The target is phosphatase YidA from Gammaproteobacteria, possibly a single domain of it.

Target sequence: MAIKLIAIDMDGTLLNPQHEITPAVKSALDRARQQGVSIVLTTGRPFVGIQRYLMELDMQTPGQYAISNNGALVHQAEDGECVAESDADL

Starting antibody Fv, with each chain numbered sequentially: VH: DVQLKQSGPGLVQPSQSLSITCTVSGFSLTDDDVHWVRQSPGKGLEWLGVIFGSGRTRYNAAFISRLTISKDNSKSQVFFKMNSLQANDTGIYYCGRDDGRTGIDYWGQGTSVTVSS VL: DIQMTQTTSSLSASLGDRVTISCRASQDYDLVINWYQQKPDGTVKLLIYYASRLYSGVPSRFSGSGSGTDYSLTISNLEQEDIATYFCQQFYPLGSTFGGGTKLEIK

Modelled complex:
């Protein structure tokens, strides 16, 4: 089986210095998704800081996820519902 | 063509419930989201909540205790119900379509609601 | 929560003028900033999305700009049909917020 899932860091990989997704990057992600690869955005930002890019990538759909707050929170991409969180005390 | 048509009462007594039906055409409620926004003299435009294509809902925290949004996908209808209305709930209530690409690009005509003493 | 501020509540201008309406966000998270027009009859239309992208069917005399916390809507060559109230919005499905609006009147 080829790669099933790619986690992409927003500020270090997805976005250029102008905080934009280039057409080349978007095309590459679209091709990966067409081949059945799941894309997960990850960032140190809160979810409100991810949602623009989920909209631009057409990823606000059921079954998509995003990781915010440096891995502390996992959200459903459609509605931002937190479905997992890291608890440092346990 | 995308359209949202609103119905519901315009005059409501205090402590009563407000019900508005938003009937949509030109898109499927399973594909797109429907937002509710009100306009009041004291607070301008206020986002109230959303029902997603999946049927999941999110509410403004200030309204979550008294607001319910639901839908019937087969009838192309979205239902808005807010309980315990007070005078400061007077305003115009809108439903609006969001296809996940831009924002609320199509709005209903608005339902003018007056909460009289 | 993100607050959106439009400090100018009303603005008067002449036909053909260039007007700029300002909007400030309380925080900078690469927000989705949209602009809406509300006509006097209550009709609401999306004009600009993602701060600067013109929505389909909107006249090219409307443009949006800004980044970070400062955003603006510009109307060039003002026409009679542009009498309306203009709202900015931080569009966020978990808690969208709107600016207070700027009412545009034509002298």

Every structure and binding effect described here is a computed prediction, not a measurement.

## Mutant 1

With lysine in place of heavy-chain Arg101 and valine in place of light-chain Pro93, the mutant outperforms the starting design in silico and becomes the working design. Pro93 only grazes target Gln51 and Gln60, whereas valine hydrogen-bonds to Gln51 through its backbone and packs against Gln51 and Asp79. Lys101 stays marginal, so the backbone NH that proline lacks may explain the gain, though neither change is tested alone.

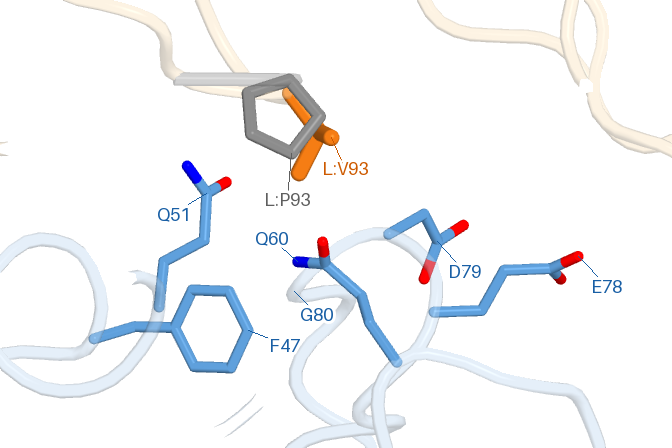
Valine in place of light-chain Pro93 near target Gln51 and Asp79, with the old side chain gray, the new one orange and target residues blue. The close-ups each come from a single predicted structure, whose polar contacts are dashed; the discussion ignores those that don't recur across predictions.

## Mutant 2

Valine in place of heavy-chain Ser54 and tryptophan in place of light-chain Asp30 score far below the working design. No reliable pose emerges. Ser54 normally hydrogen-bonds to target Glu78, while Asp30 forms a salt bridge with target Arg45 and hydrogen bonds with His19 and Tyr53. Both replacements are poorly suited to these polar roles.

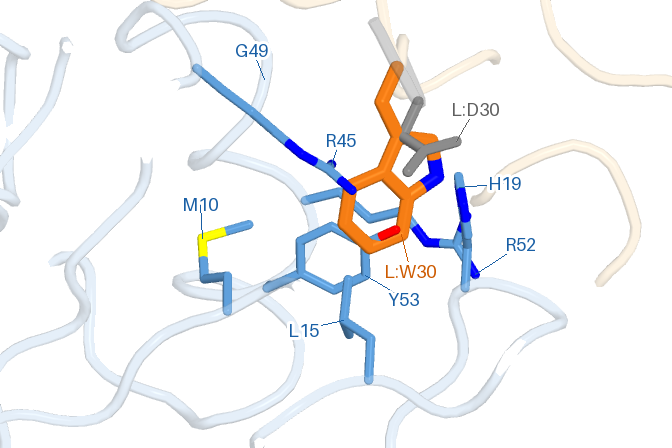
Tryptophan in place of light-chain Asp30, overlaid on the earlier pose near target His19, Arg45 and Tyr53.

## Mutant 3

Phenylalanine in place of Tyr29 and proline in place of Asp30, both light-chain, are computed to be strongly unfavorable. The binding mode is uncertain. Phenylalanine could plausibly preserve Tyr29's packing against target Pro46 and Val48, which casts more suspicion on the uncharged, rigid proline.

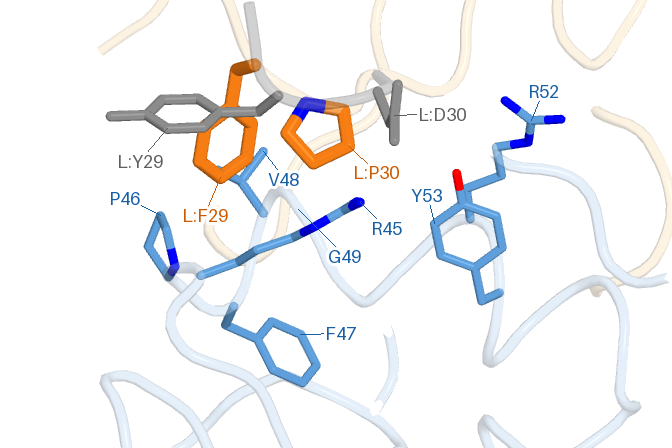
Phenylalanine and proline at light-chain 29 and 30, overlaid on the earlier pose near target Arg45, Pro46 and Val48.

## Mutant 4

The light chain takes methionine in place of Asp30 and phenylalanine in place of Leu94, a pair expected to hurt badly. The model cannot place this antibody with confidence. Methionine offers target Arg45 no counter-charge, and phenylalanine may fit poorly where Leu94 rests against target Asp79 and Gly80.

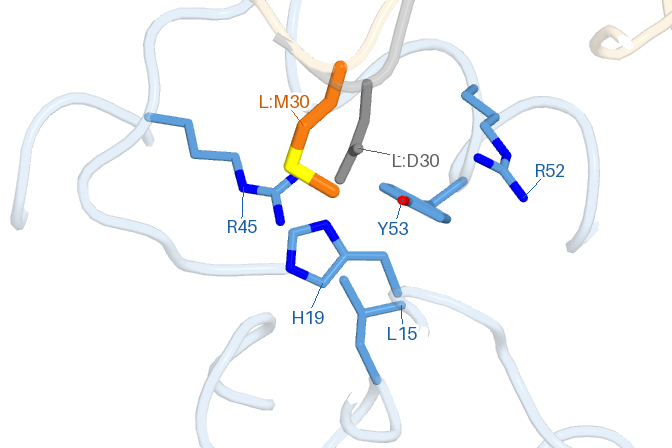
Methionine in place of light-chain Asp30, overlaid on the earlier pose near target His19, Arg45 and Tyr53.

## Mutant 5

With light-chain isoleucine in place of Phe91 and methionine in place of Tyr92, the mutant underperforms severely in silico. Its pose is unresolved. In the working design, Phe91 lies against target Met55, and Tyr92 covers target Phe47 and Val48. Aliphatic side chains may not reproduce the broad packing of these CDR-L3 rings.

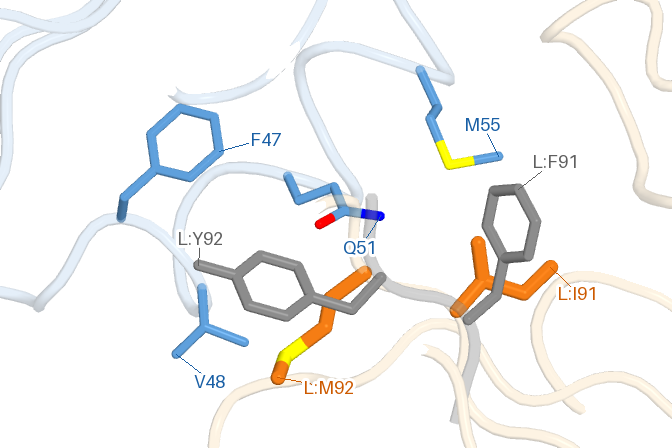
Isoleucine and methionine at light-chain 91 and 92, with target Phe47, Val48, Gln51 and Met55.

## Mutant 6

Serine in place of light-chain Asp30, paired with lysine in place of light-chain Tyr92, scores far below the working design. No dependable pose is found. Serine is polar but cannot form the salt bridge with target Arg45, and lysine brings charge to the hydrophobic Phe47 and Val48 patch. Either could be responsible.

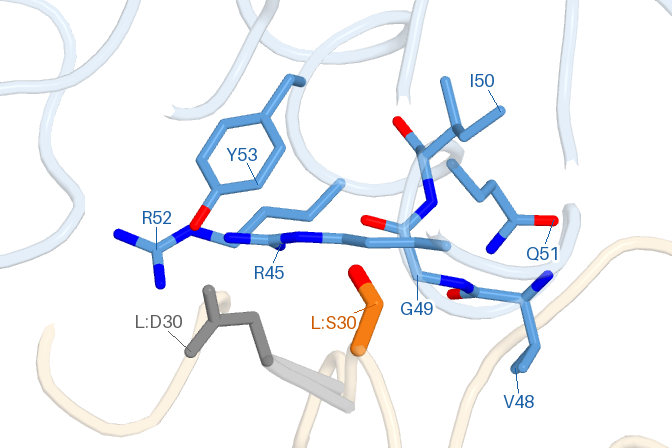
Serine in place of light-chain Asp30, overlaid on the earlier pose near target Arg45 and Tyr53.

## Mutant 7

Arginine in place of heavy-chain Gly100 and arginine in place of light-chain Leu94 are computed to be favorable, and both enter the working design. Where glycine only brushes target Met55, Arg100 reaches a salt bridge with target Glu78. Arg94 retains leucine's packing against target Asp79 and Gly80 and adds hydrogen bonds to their backbone. Long, positive side chains appear to suit this acidic loop.

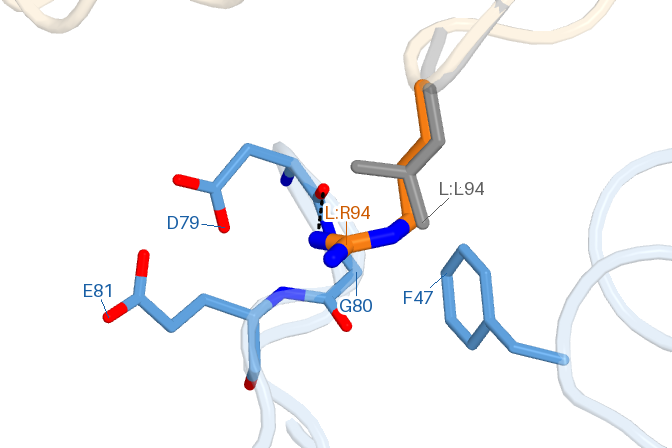
Arginine in place of light-chain Leu94, with target Asp79, Gly80 and Glu81.

## Mutant 8

Light-chain lysine in place of Arg53 and serine in place of Gly95 score level with the working design and are not kept. Lys53 gives up arginine's salt bridge with target Glu56 but also avoids the like charge of target Arg52, so the effects may cancel. Position 95 makes no lasting contact either way.

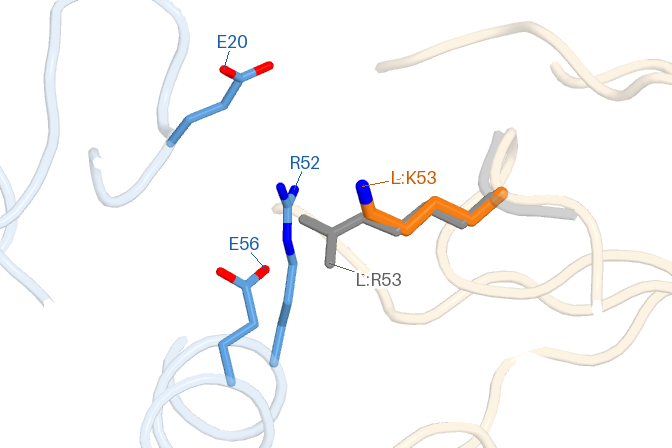
Lysine in place of light-chain Arg53, with target Arg52 and Glu56.

## Mutant 9

Lysine in place of Tyr50 and leucine in place of Val93, both light-chain, are computed to be neutral, so the working design stands. Leucine reproduces valine's contacts, including the backbone hydrogen bond to target Gln51. Lys50 largely loses tyrosine's packing against target Met55 and Glu56, and heavy-chain contacts with target Glu78 rearrange, with no clear net cost.

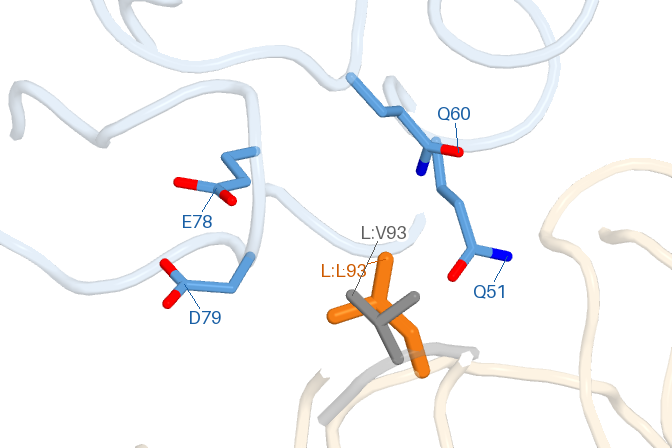
Leucine in place of light-chain Val93, with target Gln51 and Asp79.

## Mutant 10

The mutant with lysine in place of heavy-chain Arg100 and tyrosine in place of light-chain Arg94 underperforms by a wide margin in silico. Lysine preserves the salt bridge with target Glu78 and adds a hydrogen bond to the Gln60 backbone. Tyrosine merely grazes target Asp79, losing arginine's packing and hydrogen bonds there and at Gly80, which makes it the likelier cause.

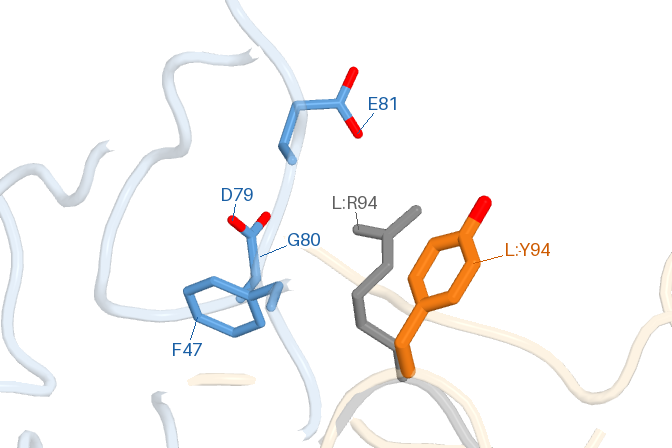
Tyrosine in place of light-chain Arg94, with target Asp79, Gly80 and Glu81.

## Mutant 11

Serine in place of Arg53 and proline in place of Tyr92 in the light chain are expected to hurt greatly. Serine loses the salt bridge with target Glu56, but mutant 8 tolerates that loss. Proline is more suspect, since it leaves target Phe47 and Val48 for Gln51. Heavy-chain Arg58 also loses its salt bridge with target Glu81.

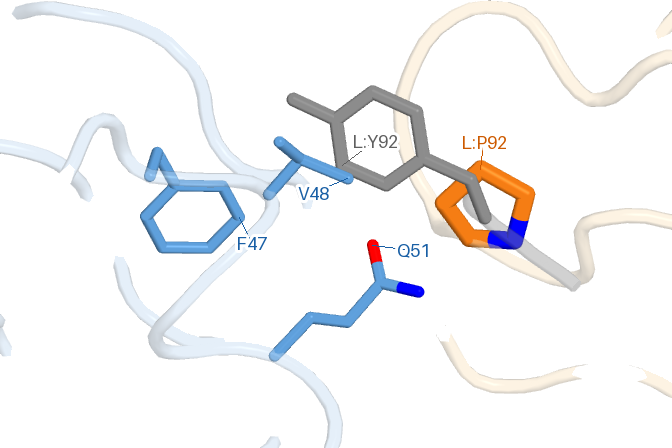
Proline in place of light-chain Tyr92, with target Phe47, Val48 and Gln51.

## Mutant 12

Heavy-chain valine in place of Arg100 and leucine in place of Thr102 score below the working design. The antibody adopts a different pose, in which Leu102 packs against target Gln51, Arg52 and Met55, a region threonine hardly reaches. This apparently fails to offset the new pose and the lost salt bridge from Arg100 to target Glu78.

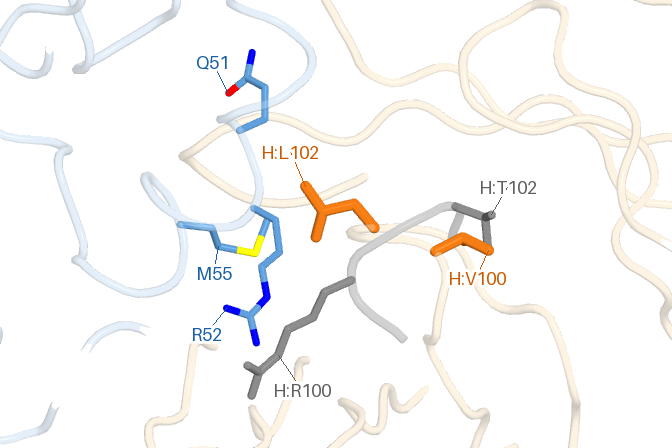
Valine and leucine at heavy-chain 100 and 102 near target Gln51, Arg52 and Met55, with the old binder overlaid on the new pose.

## Mutant 13

Alanine in place of Arg58 and phenylalanine in place of Lys101, both heavy-chain, are computed to be highly unfavorable. Alanine loses arginine's salt bridge with target Glu81 and its packing against Asp79, while Phe101 finds no stable partner. The pose shifts and heavy-chain Phe52 and Ser54 release target Glu78, suggesting that Arg58 helps anchor CDR-H2.

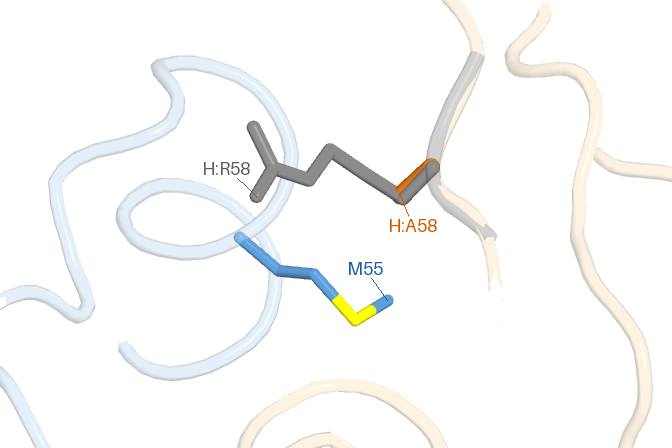
Alanine in place of heavy-chain Arg58 near target Met55, with the old binder overlaid on the new pose.

## Mutant 14

With asparagine in place of heavy-chain Ser54 and methionine in place of light-chain Asp30, the mutant scores far below the working design. It docks differently: Asn54 hydrogen-bonds to target Glu56 instead of Glu78, and Met30's backbone bonds to target Gln51. Losing Asp30's network with target His19, Arg45 and Tyr53 may be what unseats the antibody.

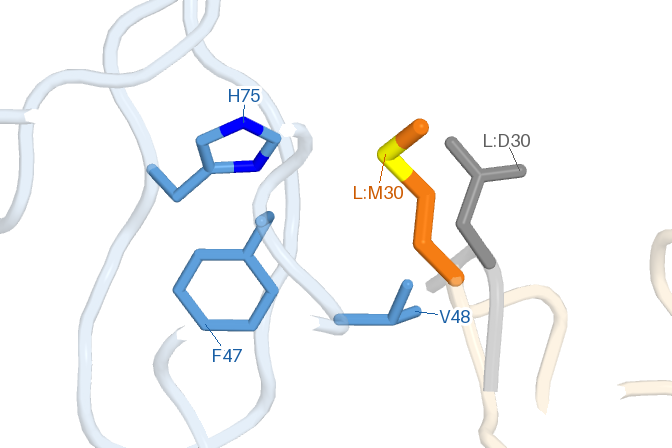
Methionine in place of light-chain Asp30 near target Phe47 and Val48, with the old binder overlaid on the new pose.

## Mutant 15

Light-chain arginine in place of Val32 and leucine in place of Phe91 underperform heavily in silico. Valine packs against target Arg52, whereas arginine lies against Met55, perhaps avoiding the like charge. Leu91 keeps the backbone hydrogen bond to target Gln51 but loses the ring's packing against Met55. Both changes could contribute.

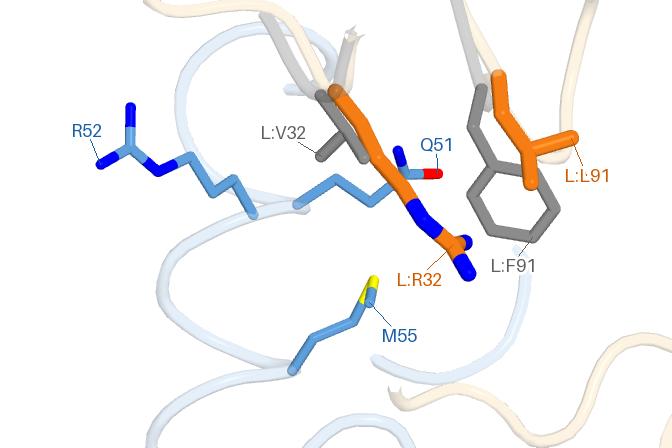
Arginine and leucine at light-chain 32 and 91, with target Gln51, Arg52 and Met55.

## Mutant 16

Threonine in place of light-chain Asp30 and phenylalanine in place of light-chain Tyr92 are expected to hurt substantially. In a different pose, Thr30 leaves target His19, Arg45 and Tyr53 for Phe47, Gln51, Asp79 and Gly80. Phe92 moves from target Phe47 and Val48 to Gln51, Arg52 and Met55. These new contacts apparently cannot make up for the original ones.

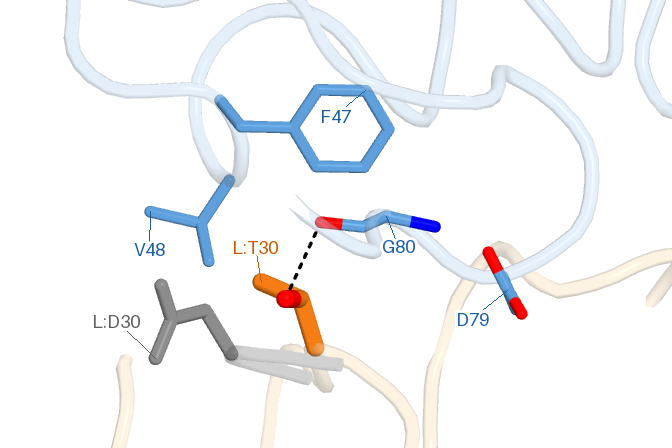
Threonine in place of light-chain Asp30 near target Phe47, Asp79 and Gly80, with the old binder overlaid on the new pose.

## Mutant 17

The heavy chain takes serine in place of Asp31 and asparagine in place of Asp33, and this mutant outperforms the working design in silico, replacing it. Neither new residue holds a contact, but Asp33's like-charge approach to target Glu78 is gone. Heavy-chain Arg100 now pairs with target Asp58 and packs against Thr61. Less negative charge facing an acidic surface is a plausible explanation.

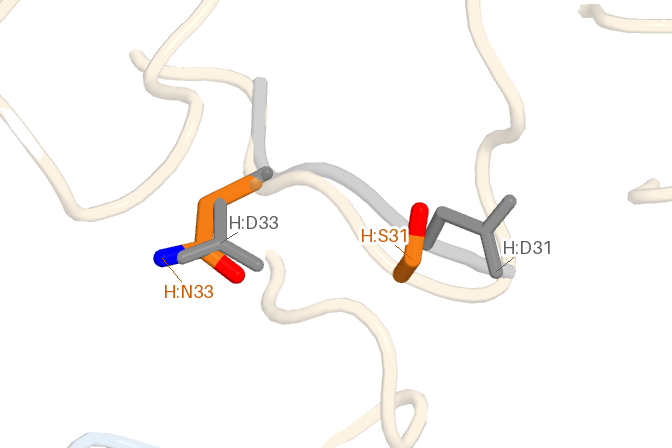
Serine and asparagine at heavy-chain 31 and 33, with no target residue close enough to draw.

## Mutant 18

Lysine in place of heavy-chain Arg56 and threonine in place of heavy-chain Gly103 score far below the working design. Lysine retains arginine's bonds to target Gln76, Glu78 and Asp79, and Thr103 makes no lasting contact, so local contacts do not explain the drop. Threonine may reshape CDR-H3: heavy-chain Arg100 leaves target Thr61, and light-chain Tyr50 and Arg53 release target Glu56.

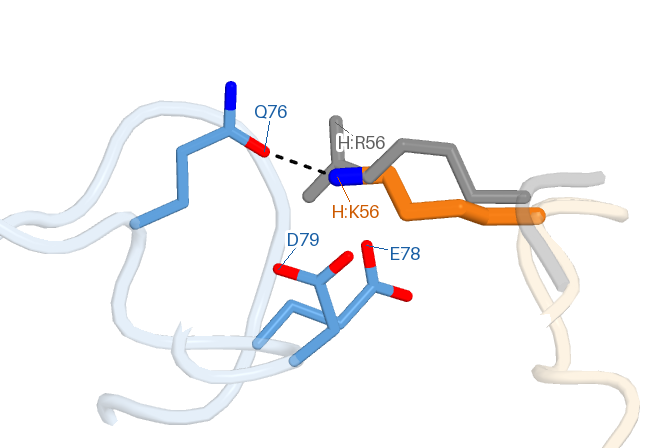
Lysine in place of heavy-chain Arg56, with target Gln76, Glu78 and Asp79.

## What the target wants

The best design overall is mutant 17, which also carries the changes from mutants 1 and 7. It scores far above the start, with a confidently predicted interface.

Final sequences: VH: DVQLKQSGPGLVQPSQSLSITCTVSGFSLTSDNVHWVRQSPGKGLEWLGVIFGSGRTRYNAAFISRLTISKDNSKSQVFFKMNSLQANDTGIYYCGRDDRKTGIDYWGQGTSVTVSS VL: DIQMTQTTSSLSASLGDRVTISCRASQDYDLVINWYQQKPDGTVKLLIYYASRLYSGVPSRFSGSGSGTDYSLTISNLEQEDIATYFCQQFYVRGSTFGGGTKLEIK

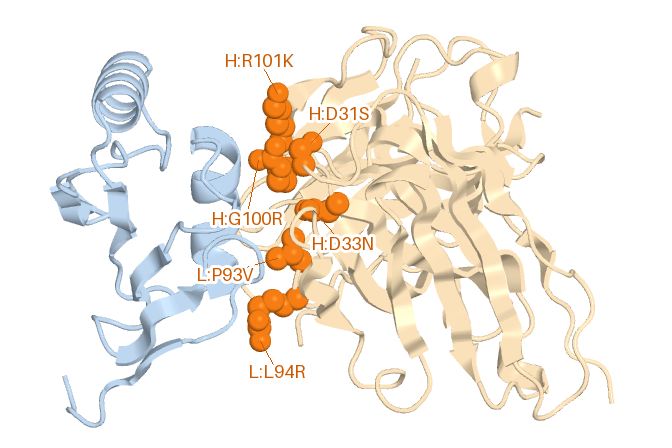
The final complex, with the target pale blue, the binder pale orange and side chains that differ from the start as orange spheres.

The predictions favor positive charge and hydrogen-bond donors around the target's acidic Glu78 to Glu81 loop, supplied by heavy-chain Ser54, Arg56 and Arg58 and light-chain Arg94. Heavy-chain Arg100 serves nearby target Asp58, and heavy-chain 31 and 33 appear better uncharged.

At target His19, Arg45 and Tyr53, they favor an acid: every mutant replacing light-chain Asp30 scores far lower, though always alongside a second change. They also favor light-chain Phe91 against target Met55, Tyr92 against Phe47 and Val48, and valine or leucine at 93, with its backbone free to bond to target Gln51.

Light-chain 50, 53 and 95 seem more tolerant. The computed results argue against removing Asp30, the CDR-L3 rings or the arginines facing the acidic loop, and against trading the established pose for new contacts elsewhere.